The target is adenylyl-sulfate kinase: MKPFVLWMTGLPCSGKTTIVKDLQRDIPNLAMLDGDELREWFSPKDFSKEARNEHNKRVAHLAKLLLKHGVSSVVSLVSPYMENRKTAREIVGASGQFAECYVKCSLAKCEERDVKGMYAKARKGEIKQFTGIDDPYEAPENADLTIDTEHEPPSESADKIRDFLRSKSLV

The starting nanobody, numbered sequentially like the target: EVQLVESGGGLVQPGGSLRLSCAASGGTIRYSVMGWFRQAPGKEREFVAAILVVIGFTAYADSVKGRFTISADNSKNTAYLQMNSLKPEDTAVYYCAKGGSRSGADWGQGTLVTVSS

The two are predicted to dock like this:
Amino acid sequence: MKPFVLWMTGLPCSGKTTIVKDLQRDIPNLAMLDGDELREWFSPKDFSKEARNEHNKRVAHLAKLLLKHGVSSVVSLVSPYMENRKTAREIVGASGQFAECYVKCSLAKCEERDVKGMYAKARKGEIKQFTGIDDPYEAPENADLTIDTEHEPPSESADKIRDFLRSKSLV
Amino acid sequence: EVQLVESGGGLVQPGGSLRLSCAASGGTIRYSVMGWFRQAPGKEREFVAAILVVIGFTAYADSVKGRFTISADNSKNTAYLQMNSLKPEDTAVYYCAKGGSRSGADWGQGTLVTVSS
């Protein structure tokens, strides 16, 4: 079994974290790298595009470090720009061990969920440069896997990811 | 169903030391990020320290860097916070978190640390 990095990209509130918690129930030795939690812990309190790009790189370096220790990881991050995801793949640099997963969910549905009230705050102008409101999300066109969390329960999305990983002999 | 129980808080004089423990049950901490946060009276909860247990990668808030050390013992399924050179402004309820941002994390009940003459 080879260690892997699953880079999950998608709008805020697209269901990424719930899916990862499902995966952790039966994929052993899987680290979750939650982008919001890691931003709070080791990124500067600068929410500019430059700071978000640097955060993306730091998470990729941490995923690479985990790979070198034989530990698989799932990255749960908005990662809104195609360049972010390209850079992450380049940093990790492990051919066949990096997979990009697009967690597809329409803006309307993500905003309806708005579990933390973040979209509401962004609409009021309390949060600036919020992805989906006043900052773009560049949907992947060539992701290794696309899952549609708008039209299925989290368990079904997790099963599709498990099937994908099995098809690559990563689990 | 991870349950986190903090212990080790108490009253200590400025310049003193305390070691906090966070014992986890119902799931392993090995592949998780474990964090310590604190909340002083009338203030918002703030980040203190974190560790990605399996590889020992750590991060600290600037206010505690050099004085506090986070560690973990996977065999005991427990995370620790060694707090040295304590100051009155370190007075707070300290919370352990697993998988830990403000949202989606499992939290302990908290342990009170009072730094006072």

All structures here, and every gain, loss or neutral effect, are computed rather than measured.

The first mutant combines I55M and G104Q. The binder's Ile55, in CDR2, packs against the target's Leu65, Leu66 and His69, while Gly104, in CDR3, hydrogen-bonds through its backbone to the target's Lys21. Modeling suggests that the binder retains its affinity, so the starting design remains the baseline. Met55 covers the same patch, and Gln104 keeps the Lys21 bond while reaching the target's Thr17 and Thr18. The pose also shifts, and the added contacts bring no net gain.

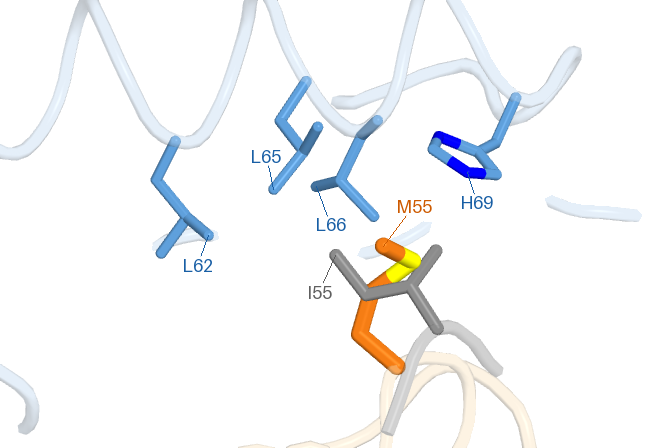
I55M beside the target's Leu62, Leu65, Leu66 and His69, with the old side chain gray, the new one orange and target residues blue. These views use one predicted model apiece and draw its polar contacts as dashes; the text goes by what most predictions agree on, which may be fewer bonds.

Y31Q replaces a CDR1 tyrosine that hydrogen-bonds to the target's Asn29 and lies against Asn29 and Val71. The model predicts impaired binding, and the mutation is dropped. Gln31 still touches Asn29 and bonds to the backbone of the target's Leu30, but loses Val71. The new polar contact probably cannot make up for the broad aromatic surface.

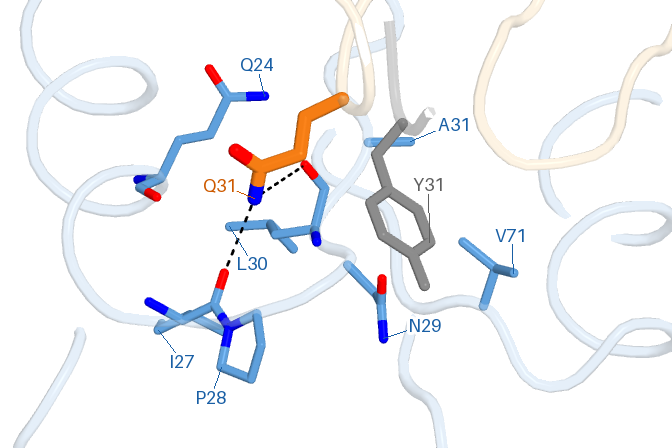
Y31Q with the target's Asn29, Leu30, Ala31 and Val71.

Y31H changes the same tyrosine, together with S101K in CDR3, where Ser101 rests on the target's Glu37 and bonds to it through the backbone. The predicted bottom line is poorer binding, so neither is kept. His31 touches the target's Asn29 and Ala31 but gives up the hydrogen bond and Val71. Lys101 trades Glu37 for a salt bridge with the target's Asp36. Either exchange could be responsible.

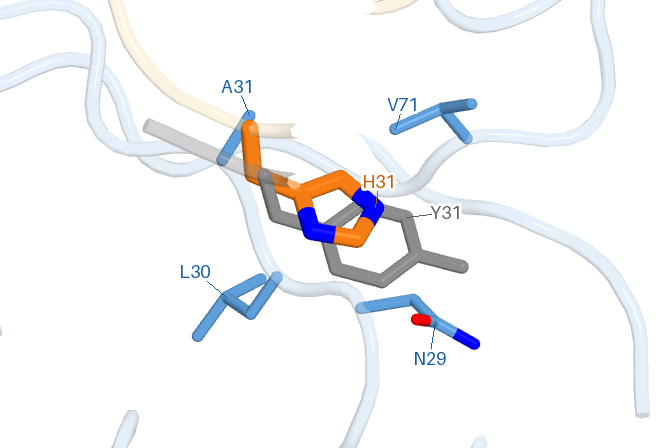
Y31H with the target's Asn29, Leu30, Ala31 and Val71.

S101G removes the side chain from that serine next to the target's Glu37. Predicted binding is preserved, and the baseline stands. Gly101 makes a backbone hydrogen bond to the target's Lys21 instead, while the binder's Arg102 comes near the like-charged Arg25 of the target. The serine side chain appears dispensable.

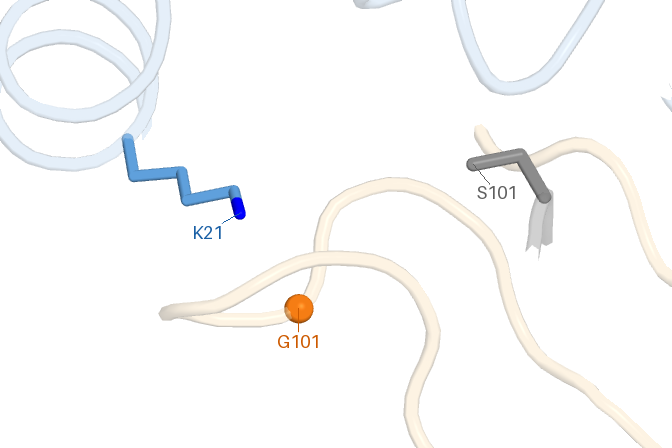
S101G near the target's Lys21, with the old binder overlaid on the new pose.

S103G alters a CDR3 serine that hydrogen-bonds to the target's Lys116. Per the model, it probably does not alter affinity, and it is not adopted. Gly103 has no lasting contact with the target. The lost bond may be worth little because water can satisfy both partners.

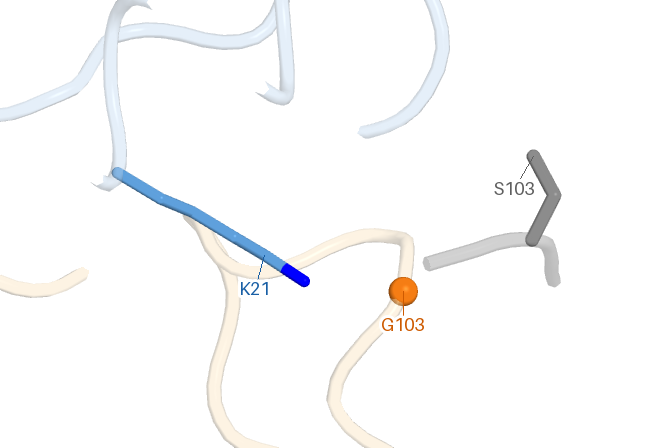
S103G and the target's Lys21, with the old binder overlaid on the new pose.

G99H adds a side chain to a CDR3 glycine that only grazes the target's Glu37. The interface is expected to become stronger, and this mutant becomes the baseline. His99 packs against the target's Asp34, Glu37, Leu38 and Trp41, and hydrogen-bonds to Glu37 and the Asp34 backbone. It likely fills a vacant space between a target strand and helix while pairing with the polar groups there.

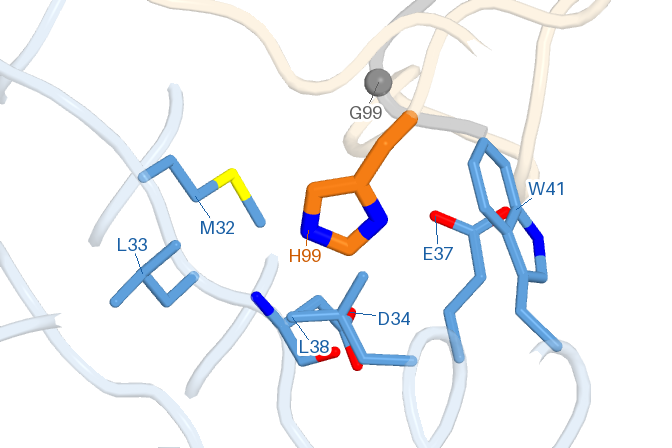
G99H among the target's Met32, Leu33, Asp34, Glu37, Leu38 and Trp41.

M34L and G35R change adjacent CDR1 residues, both in faint contact with the target's Trp41. Modeling suggests that the binder loses affinity, and both are discarded. Leu34 makes no steady contact, while Arg35 forms salt bridges with the target's Glu37 and Glu40. The binder's Phe57 and Ala59 gain contact with Trp41, but its Val33, Phe37 and Ala50 lose the target's Leu38, Trp41 and Phe42, respectively. The disturbed hydrophobic packing may cost more than the charge pairing returns.

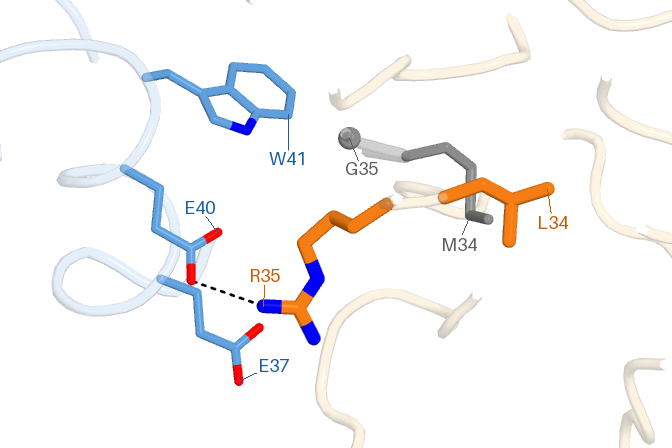
G35R and M34L with the target's Glu37, Glu40 and Trp41.

G100R replaces a CDR3 glycine whose backbone hydrogen-bonds to the target's Lys21 and Glu37. The model predicts severely impaired binding, and Gly100 stays. Arg100 loses these bonds and brings its positive charge close to Lys21. Repulsion probably compounds the loss of a close backbone approach that glycine allows.

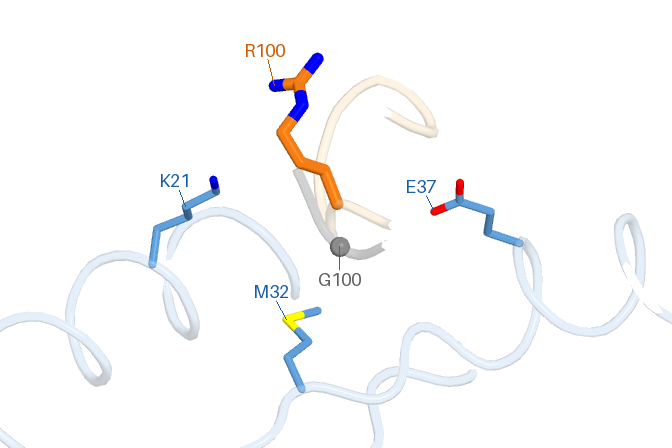
G100R with the target's Lys21, Met32 and Glu37.

A105P changes a CDR3 alanine with a backbone hydrogen bond to the target's Glu37. The predicted bottom line is improved binding, so Pro105 joins His99 in the baseline. Proline has no backbone NH to donate, and the bond gives way to packing against the target's Glu37 and Trp41. Its compact ring probably fits this surface well and may also stiffen the loop.

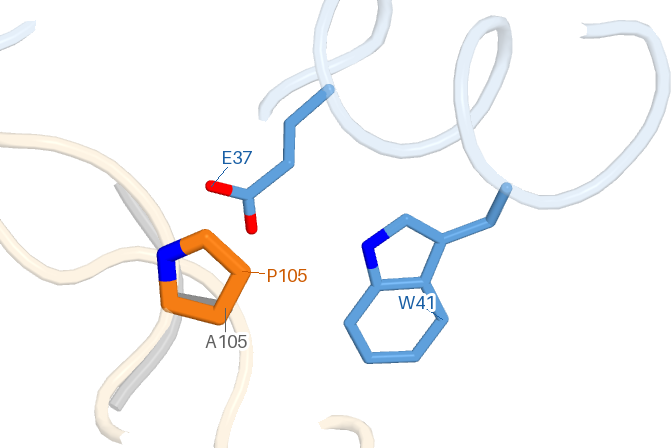
A105P with the target's Glu37 and Trp41.

R102K swaps a CDR3 arginine that just brushes the target's Thr17 and Thr18. Binding is expected to hold steady, and the baseline keeps arginine. Lys102 has only a glancing contact with the target's Lys21. Both residues are positive and little engaged, which may explain the indifference.

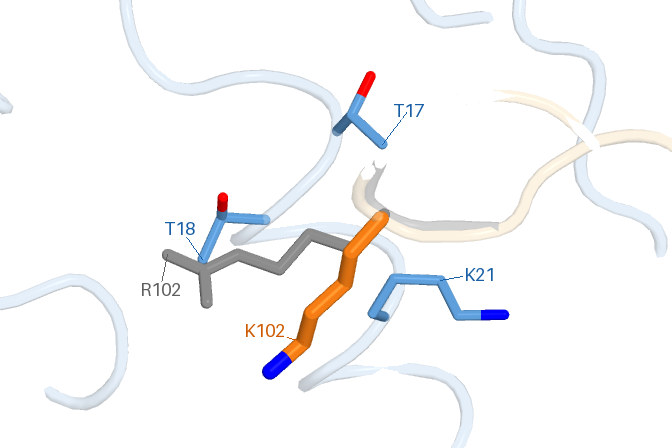
R102K with the target's Thr17, Thr18 and Lys21.

M34I and H99G change the methionine that skims the target's Trp41 and the histidine seated against its Asp34, Glu37, Leu38 and Trp41. Per the model, the pair probably lowers affinity sharply, and it is set aside. Ile34 is as marginal as methionine, while Gly99 loses the hydrogen bonds and nearly all the packing. The binder's Phe47 and Pro105 also come away from the target's Phe42 and Glu37, respectively. Emptying position 99 is the likelier cause, given the earlier gain from G99H, though M34I may contribute.

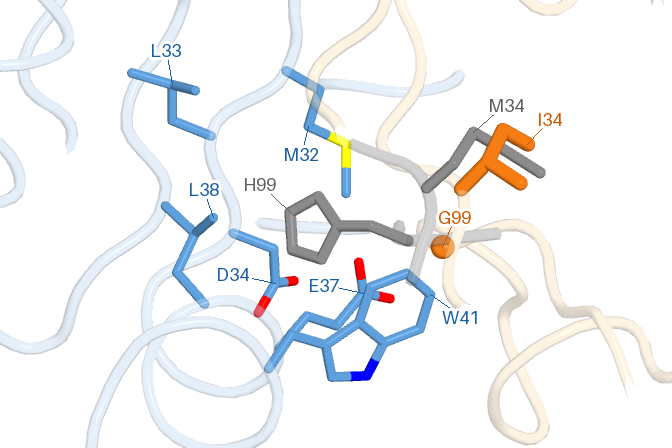
H99G and M34I with the target's Asp34, Glu37, Leu38 and Trp41.

Y31V and H99R replace the tyrosine on the target's Asn29 and Val71 and the histidine bonded to its Asp34 and Glu37. The interface is expected to become much weaker, so the baseline is unchanged. Val31 keeps the packing partners but cannot make the hydrogen bond. Arg99 forms a salt bridge with Glu37 and touches the target's Met32, yet leaves Asp34, Leu38 and Trp41 and approaches the positive Lys21. Arginine may be too long for this site, but its effect cannot be separated from that of Y31V.

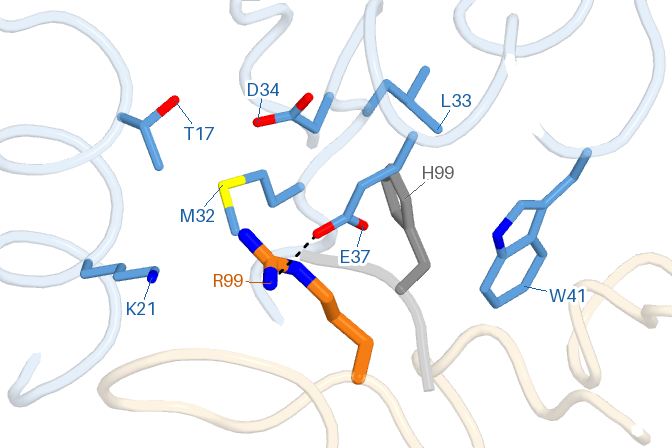
H99R with the target's Lys21, Met32, Asp34, Glu37 and Trp41.

H99N changes that same histidine by the target's Asp34 and Glu37, alongside S101G at a serine now only lightly touching the target's Thr17 and Lys21. Modeling suggests that the binder gains affinity, and both mutations enter the baseline. Asn99 retains the hydrogen bonds and the packing on the target's Asp34, Leu38 and Trp41. Gly101 remains peripheral, and the binder's Leu52 picks up the target's Leu33. The smaller amide may fit more snugly, and glycine may relax the loop. S101G alone was neutral in the starting design, but its share here is unresolved.

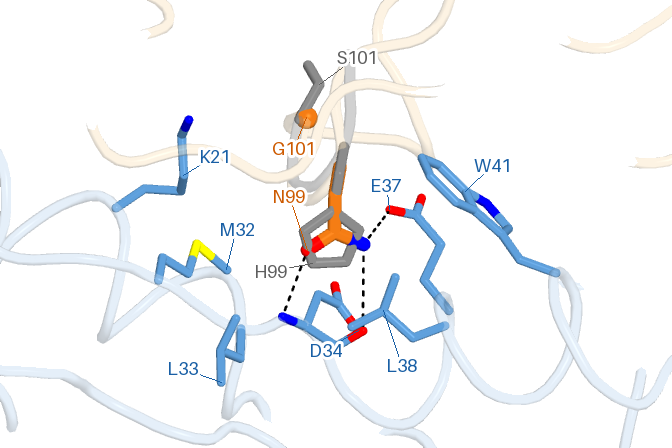
H99N and S101G with the target's Lys21, Asp34, Glu37, Leu38 and Trp41.

G104E puts an acidic side chain on a glycine that now sits at the edge of the target's Glu37. The model predicts greatly impaired binding, and the mutation is not kept. The backbones of the binder's Gly101, Arg102 and Glu104 bond to Glu37, but Asn99 loses its bond to the target's Asp34 and Leu52 loses the target's Leu33. The loop seems to rearrange at the expense of better contacts. Glutamine was tolerated here alongside I55M, so the trouble may be the negative charge or the altered loop rather than size alone.

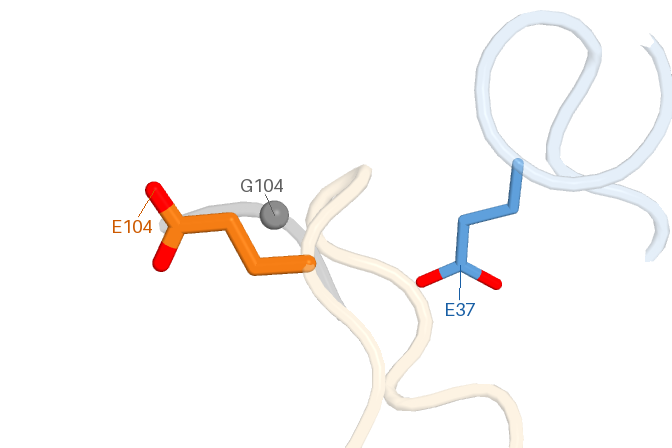
G104E with the target's Glu37.

P105L replaces the proline resting on the target's Glu37 and Trp41. The predicted bottom line is far poorer binding, so proline stays. Leu105 touches the same residues, and the binder gains hydrogen bonds to the target's Met32 and Lys21. However, its Tyr31, Val33 and Phe47 lose their packing on the target's Leu30, Leu38 and Phe42, respectively. Since alanine also does worse than proline, the ring's shape and rigidity probably matter more than hydrophobic bulk.

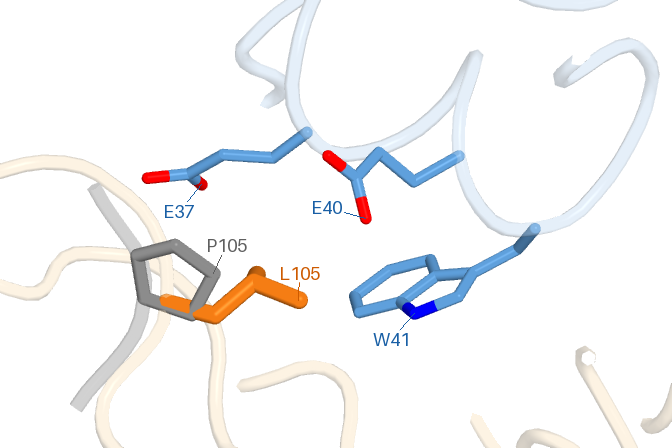
P105L with the target's Glu37, Glu40 and Trp41.

The best design carries G99N, S101G and A105P, and is predicted to bind far better than the start, with a confidently modeled interface: EVQLVESGGGLVQPGGSLRLSCAASGGTIRYSVMGWFRQAPGKEREFVAAILVVIGFTAYADSVKGRFTISADNSKNTAYLQMNSLKPEDTAVYYCAKNGGRSGPDWGQGTLVTVSS

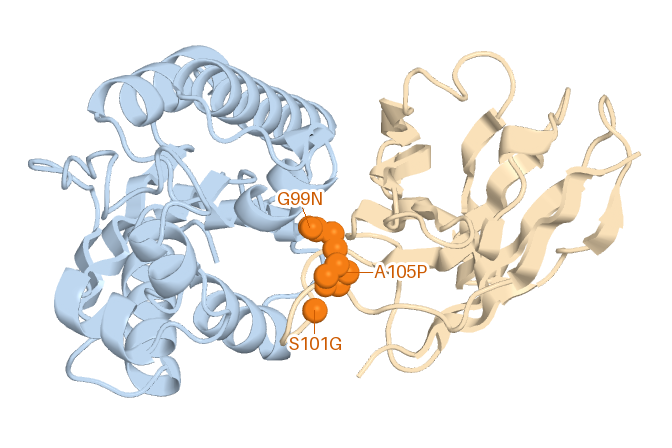
The final complex, with the target pale blue, the binder pale orange and side chains that differ from the start as orange spheres.

Against this target, the predictions favor hydrophobic packing with a closely fitted CDR3. The binder's Phe37, Phe47 and Ala50 cover the target's Trp41, the latter two also reaching Phe42. Its Leu52, Val54, Ile55 and Phe57 lie across the target's Leu33, Leu62, Leu65, Leu66, His69 and Val71. Most of these binder positions were never varied, so their role is inferred from contacts. Tyrosine is favored at binder position 31, where it offers both packing and a hydrogen bond at the target's Asn29.

In CDR3, the predictions favor asparagine or histidine at 99 to bond with the target's Asp34 and Glu37, glycine at 100 for backbone bonds to Lys21 and Glu37, and proline at 105 against Trp41. Positions 101 to 103 tolerate the modest single changes tried. The models argue against positive side chains at 99 or 100 near the target's Lys21, glutamate at 104, leucine at 105, and salt bridges or hydrogen bonds gained at the cost of existing packing.